# Designing a minibinder against a TNase-like domain

The target was a TNase-like domain-containing protein from Candidatus Manganitrophaceae bacterium.

Target sequence: MFKHINKIKYSLIWSVFFFFPAYAASAEPHFSYSFTGTVMEVLEGDLLVLLHKGKFAQVRLSDIDCPEEGQPFSKESKQFSAMLVFSGPVTVHVKELNTKGQAVGEVVLMDKGLNLNRELVKAGLAWWRWKKTDDTSYGDLEEAARKKKIGLWTLENPIPPWEFHLKKDGHS

Starting minibinder sequence: MDLLKKVYKMVIKNMDEEILEELLEELVKEGLLPNKNIDDADFEGMTEEQKERFRKLFIKAYEKSQ

Co-folded model of the target and the binder:
């Protein structure tokens, strides 16, 4: 009995799909909805655990990529996200559900409407994922951070996470 | 390395100068900063309550600056 209860608790990550009715109904990725929750944990600069209606959901920030563990500014990105989201409810504007069961979207602080995804880029703590998204406004934010030499842009040769993976695997 | 100080120093570069000045004045007034220089913050010497107060004042100003 208790083992099954513990598996149900671990499958609370599964509860991500309970707030996503019928996301697979679209032939194109136009699946979009929003939910409100309290951030319970910041796992990475771009990965959060929220509590929504008694269920945990993992939320991956869309359109951006924070440095991975082992890259410069990984800890700073995580700390910055925690500073912004720690004390208030947030709204998640979900764009999709990824293969890990994480909701992928923009996280907005309800008090003043700060967009965490955008604030990370403005602070030089995340890249815009230009190959995977059409939102060029993130590109403008990244360019401004680069010109100000903020965060990542103080590095001589910053390598984005998606290129970091390719180089580790012997690619390009 | 002082992770909190590094993060605050990075982020204030995006703040409006007048709002940043107001924040620094308030932090000094509350005894959370010895002068209007963020480099002189002693986060390692702060209690958890003091760090949380610093954060709340900062977030309020940061939101206003955006």
């Amino acid at each position: 009995m208790f083992k099954h209860i513990n598996k149900i608790k671990y499958s609370l990550i599964w509860s991500v799909f309970f707030f996503f009715p019928a996301y697979a109904a679209s032939a194109e990725p136009h699946f979009s909805y929003s939910f409100t929750g309290t951030v319970m944990e910041v796992l990475e600069g771009d990965l959060l655990v929220l509590l929504h209606k008694g269920k945990f959901a993992q939320v991956r920030l869309s359109d951006i990529d924070c440095p991975e563990e082992g890259q410069p500014f990984s800890k700073e990105s995580k700390q910055f996200s925690a500073m912004l989201v720690f004390s208030g409810p947030v709204t998640v504007h979900v764009k999709e559900l990824n293969t890990k069961g994480q909701a992928v979207g923009e996280v907005v602080l309800m008090d003043k409407g700060l967009n965490l995804n955008r604030e990370l880029v403005k602070a030089g703590l995340a890249w815009w994922r230009w190959k995977k998204t059409d939102d060029t406004s993130y590109g403008d934010l990244e360019e401004a951070a680069r010109k100000k030499k903020i965060g990542l842009w103080t590095l001589e040769n910053p390598i984005p996470p998606w290129e970091f993976h390719l180089k580790k695997d012997g690619h390009s | 390395m002082d992770l909190l100080k590094k993060v605050y120093k990075m982020v204030i570069k995006n703040m409006d100068e007048e709002i940043l000045e107001e924040l620094l004045e308030e932090l000094v007034k509350e005894g959370l900063l010895p002068n209007k220089n963020i480099d002189d913050a002693d986060f390692e010497g702060m209690t958890e309550e003091q760090k949380e107060r610093f954060r709340k004042l900062f977030i309020k100003a940061y939101e206003k600056s955006q």

All structures and binding effects described here were predicted by computation, and none is an experimental measurement.

## 1. L3->F and L4->Y

The starting sequence served as the first working design. In its first helix, L3 lay against target K75, E76 and Q79, while L4 touched Q79. With both leucines replaced by aromatics, predicted binding was far weaker. No reliable complex emerged. The rings may have been too bulky, though either replacement could have been responsible.

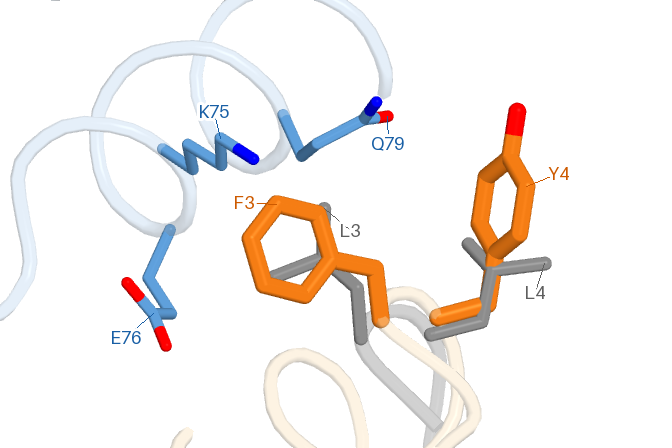
L3->F and L4->Y near target K75, E76 and Q79, with old side chains in gray, new ones in orange and target residues in blue. In every panel, a dashed line is a polar contact in that particular model; some don't hold up in repeat predictions, and the text doesn't count them.

## 2. K13->Y and I59->Y

Binder K13 touched target I150, and I59, in the third helix, touched target L84. The variant with tyrosine at both positions ranked worse. Y13 retained I150, and Y59 reached target S87 and L109 as well as L84. Contacts with target M83 shifted, as binder V7 and F58 lost theirs and V11 gained one. The larger rings may have disturbed the neighboring fit.

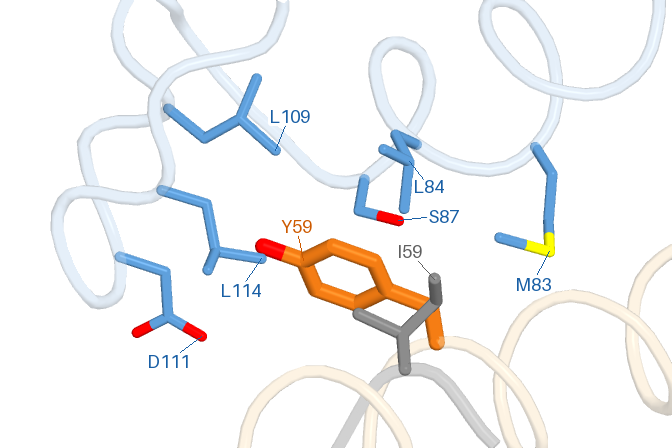
I59->Y with target M83, L84, S87 and L109.

## 3. M10->Q and F58->L

Binder M10 rested on target F73 and L125, and F58 on target M83. This pair of replacements was expected to reduce affinity sharply. The model could not place the binder with confidence. A polar amide probably suited the hydrophobic patch poorly, but losing the ring at 58 could also have mattered.

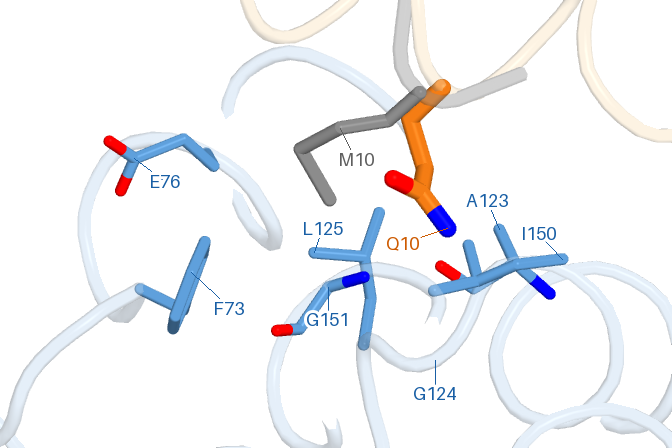
M10->Q, overlaid on the earlier design's pose, near target F73, L125 and I150.

## 4. F58->Y

This replacement added only a hydroxyl to the binder ring that touched target M83. The variant ranked far worse and gave no dependable binding geometry. Position 58 may need a wholly nonpolar ring, perhaps to support the binder's own fold, although the known contacts did not establish a cause.

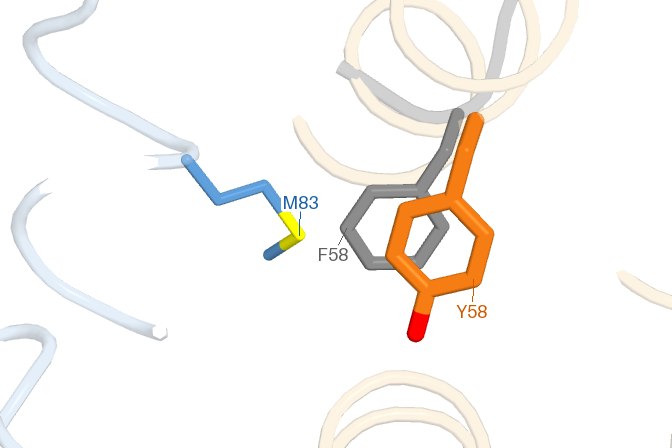
F58->Y beside target M83.

## 5. L3->I and N14->Y

Binder L3 contacted target K75, E76 and Q79, while N14 hydrogen-bonded to target K148 and the backbone of K122. Predicted binding was greatly reduced, and the complex was too uncertain to interpret. Tyrosine's bulk was a plausible cause, but the altered branching at position 3 could not be excluded.

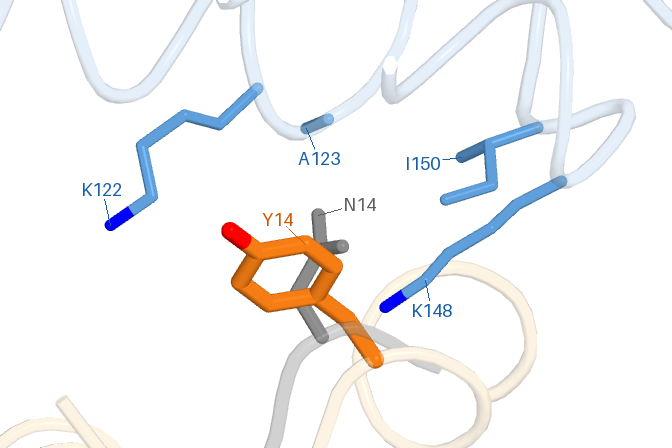
N14->Y among target K122, A123, K148 and I150.

## 6. E63->A

In the binder's third helix, E63 lay against target K112 and L114, close to the negatively charged D111. With alanine here, predicted binding was far stronger, and this variant became the working design.

A63 kept both packing contacts, and binder L4 gained one with target M83. The likely explanation was relief of repulsion between two carboxylates. A methyl group was enough to touch the same surface without bringing a charge to it.

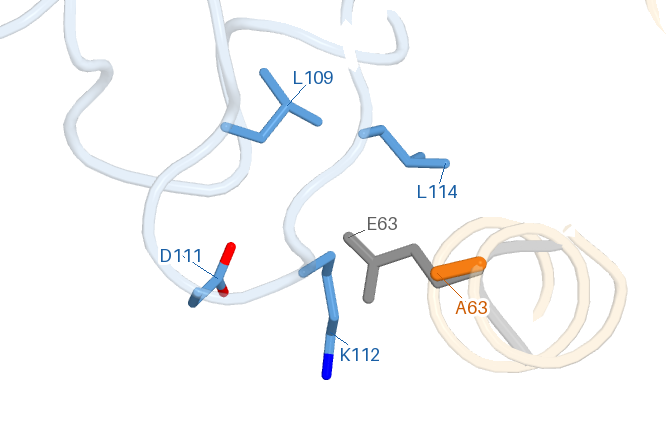
E63->A near target D111, K112 and L114.

## 7. L3->K and V7->I

Binder L3 touched target K75, E76 and Q79, and V7 nestled among E76, Q79, F80 and M83. Against the new working design, this variant ranked far worse. No trustworthy arrangement was found. Isoleucine's extra carbon may have crowded a snug site, or lysine may have been unwelcome beside target K75.

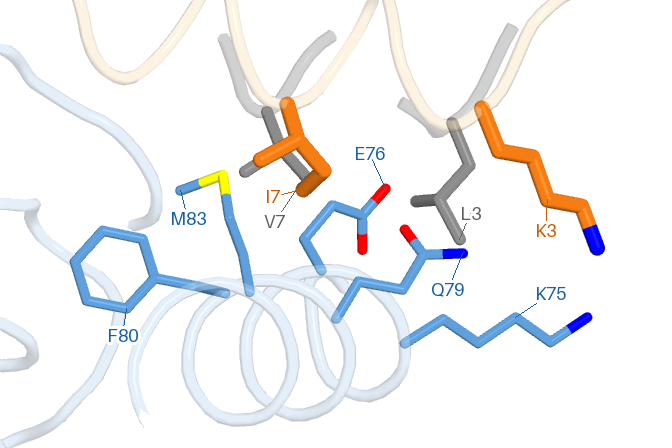
V7->I and L3->K with target K75, E76, Q79, F80 and M83.

## 8. M10->V and N14->E

In the working design, M10 touched target F73, E76 and L125, and N14 formed its hydrogen bonds to K122 and K148. Predicted binding was much weaker, with no well-defined complex. Despite the nearby lysines, glutamate may have been costly to bury, and valine may have filled too little space.

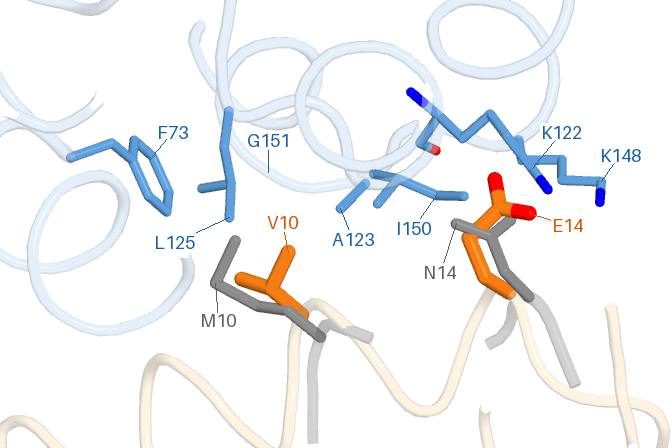
M10->V and N14->E near target F73, K122, L125 and K148.

## 9. L4->H and N14->Y

Binder L4 contacted target Q79 and M83, while N14 bridged target K122 and K148. The variant ranked far worse. H4 hydrogen-bonded to Q79 but no longer touched M83. Y14 bonded to the K148 backbone and leaned on K148 and I150, leaving K122 behind.

New hydrogen bonds thus did not guarantee a better prediction. Both variants carrying Y14 fared badly, which cast suspicion on the ring without isolating its effect.

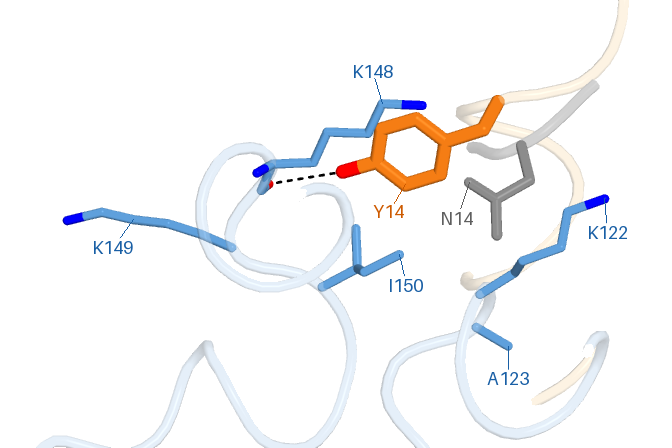
N14->Y beside target K122, K148 and I150.

## 10. V11->M

Binder V11, in the first helix, sat against target F80. With methionine, predicted binding was essentially unchanged, and valine was kept. M11 still touched F80, while binder K6 gained target F73 and F58 lost M83. The site apparently accepted a longer, flexible hydrophobic chain without rewarding it.

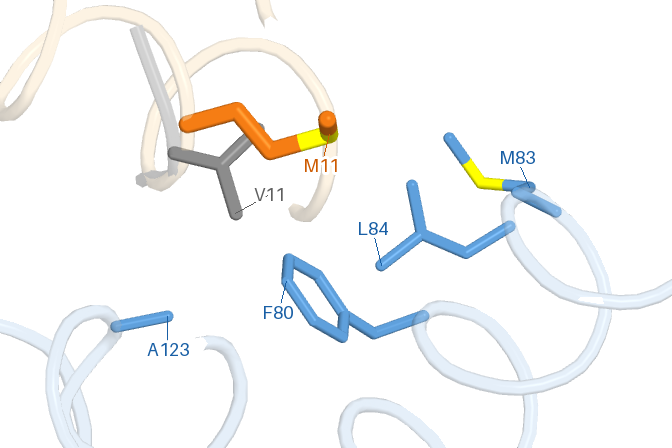
V11->M near target F80, M83 and L84.

## 11. V7->I and M10->E

Binder V7 met target E76, Q79, F80 and M83, and M10 met F73, E76 and L125. These replacements were expected to reduce affinity greatly. The binder's placement became uncertain. Glutamate would have put a charge against hydrophobic residues and near target E76, while isoleucine may again have crowded position 7.

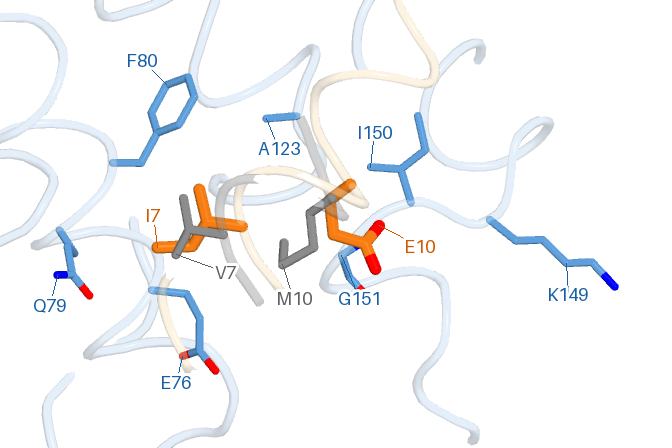
V7->I and M10->E with target E76, Q79, F80 and I150.

## 12. L3->F and Y8->K

Binder L3 lay along target K75, E76 and Q79, and Y8 touched target M83. Predicted binding fell steeply, and no credible complex remained. Lysine may have covered the methionine less well than a ring did. However, F3 had already appeared in another poorly ranked variant and was also a suspect.

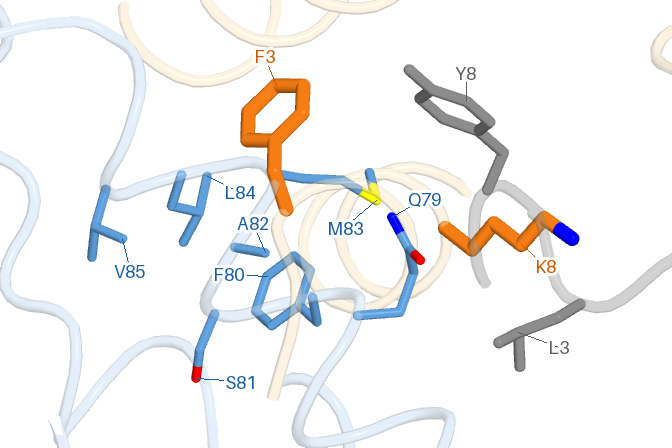
L3->F and Y8->K, overlaid on the earlier design's pose, near target Q79, F80 and M83.

## 13. V7->W and R55->L

Binder V7 occupied the site beside target F80 and M83. In the third helix, R55 hydrogen-bonded to the backbone of target M83 and F86 and touched M83 and S87. The variant ranked far worse, without a reliable docking position. Tryptophan was probably too large for the valine site, and leucine could not supply arginine's hydrogen bonds. Either could have sufficed.

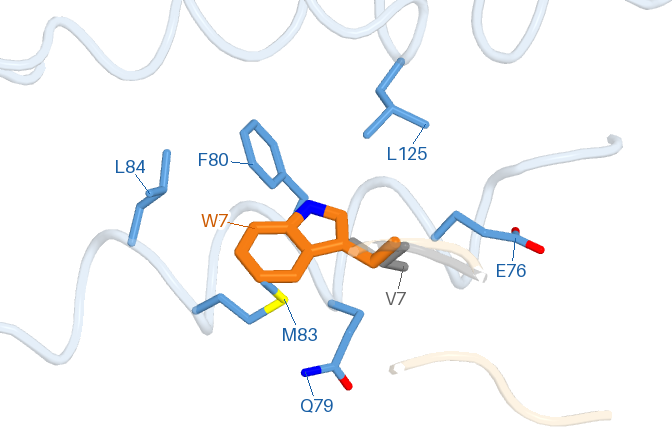
V7->W, overlaid on the earlier design's pose, among target E76, Q79, F80 and M83.

## 14. M10->I and N14->L

Binder M10 touched target F73, E76 and L125, one helical turn from N14 and its bonds to target K122 and K148. Predicted binding was improved, and both replacements joined A63 in the working design.

I10 now contacted target A123, and L14 lay against K122, A123 and I150. The N14 hydrogen bonds were gone, as were the contacts of binder L4 and F58 with target M83. The two aliphatic side chains probably formed a compact hydrophobic patch over A123 that outweighed these losses, although neither was tested alone. The earlier setbacks at position 14 therefore did not mean that asparagine was essential.

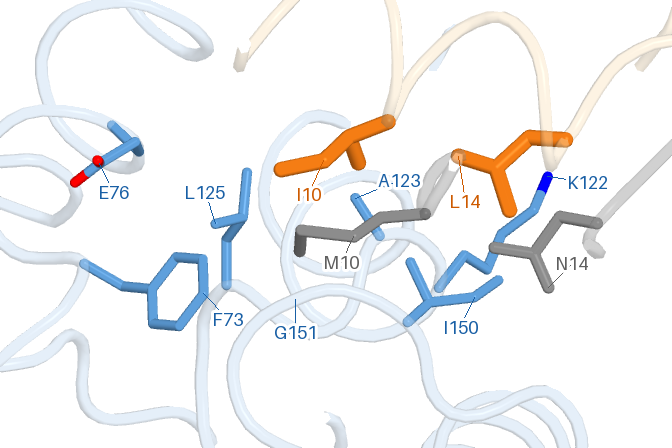
M10->I and N14->L near target F73, K122, A123 and I150.

## 15. L3->V

Binder L3 still lay against target K75, E76 and Q79. Shortened to valine, it gave a variant that ranked about the same, so leucine stayed. V3 kept all three partners, and binder I10 picked up target F73. This tolerance of a branched residue suggested that Y14, more than I3, had hurt variant 5.

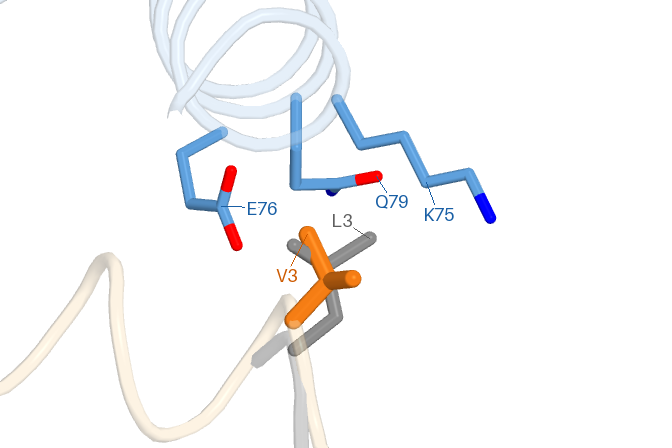
L3->V beside target K75, E76 and Q79.

## 16. E48->R

Binder E48, in the third helix, had no persistent contact with the target. Reversing its charge left predicted binding about unchanged, and the replacement was not kept. R48 also found no lasting partner, probably because this position lay outside the interface.

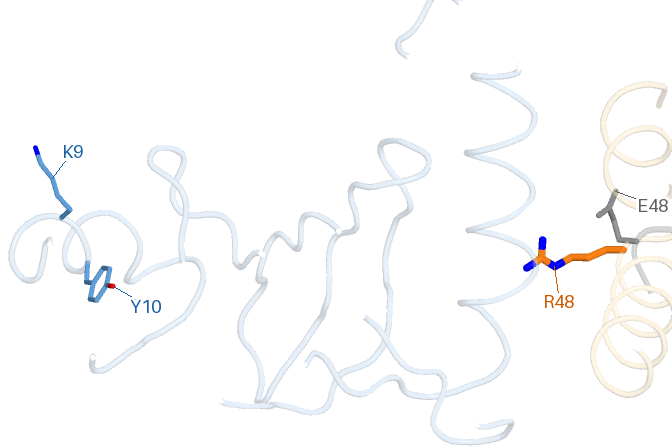
E48->R with target K9 and Y10.

## 17. V11->M and I59->V

Binder V11 touched target F80, and I59 touched target L84. Together, these replacements were expected to enhance affinity, and both entered the working design.

M11 remained on F80, V59 contacted K112 as well as L84, and binder R55 gained a hydrogen bond to target S87. The smaller valine may have let the third helix settle more closely. M11 alone had been neutral, which pointed toward V59, but that test used an earlier working design, so a joint effect remained possible.

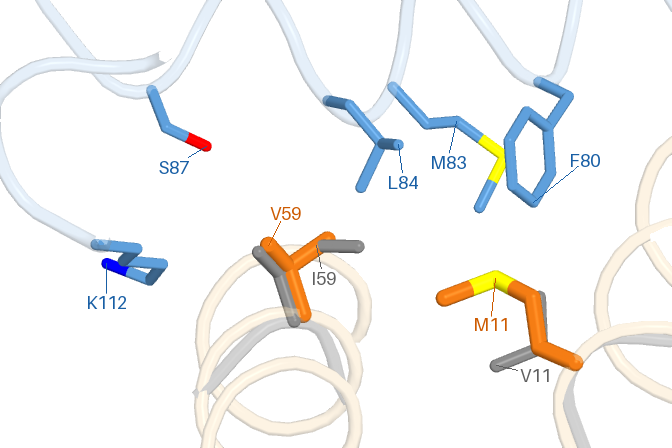
I59->V and V11->M with target F80, L84, S87 and K112.

## The resulting design

Variant 17 was the best overall. It carried M10->I, V11->M, N14->L, I59->V and E63->A, ranked far better than the start, and had a confidently predicted interface.

Final sequence: MDLLKKVYKIMIKLMDEEILEELLEELVKEGLLPNKNIDDADFEGMTEEQKERFRKLFVKAYAKSQ

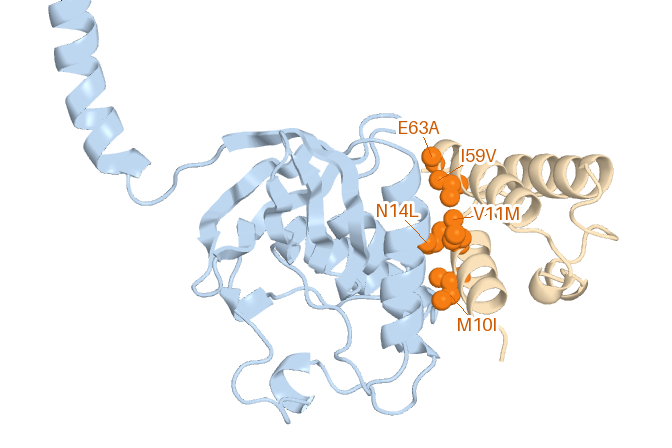
The whole final complex, with the target in pale blue, the binder in pale orange and side chains that differ from the start as orange spheres.

## What the predictions favored

The binder's first and third helices carried the interface. In the first, the predictions favored modest aliphatic residues: leucine or valine at 3, valine at 7 against target F80 and M83, and the I10 and L14 pair over target A123. Valine or methionine at 11 covered target F80. Binder K6 retained a salt bridge to target E76, and Y8 touched M83.

In the third helix, the favored design had arginine at 55 bonding to target S87 and the M83 backbone, phenylalanine at 58, and valine at 59 against target L84. Binder Y62 and the nearby Q66 hydrogen-bonded to target E119 and K122, respectively, but were never varied. The clearest single gain came from a small, uncharged residue at 63, beside target D111.

The predictions argued most directly against glutamate at 63 and tyrosine at 58. On the weaker evidence of paired replacements, they also disfavored aromatic rings at 3, 14 and 59, anything larger than valine at 7, polar or charged residues at 10, and glutamate at 14.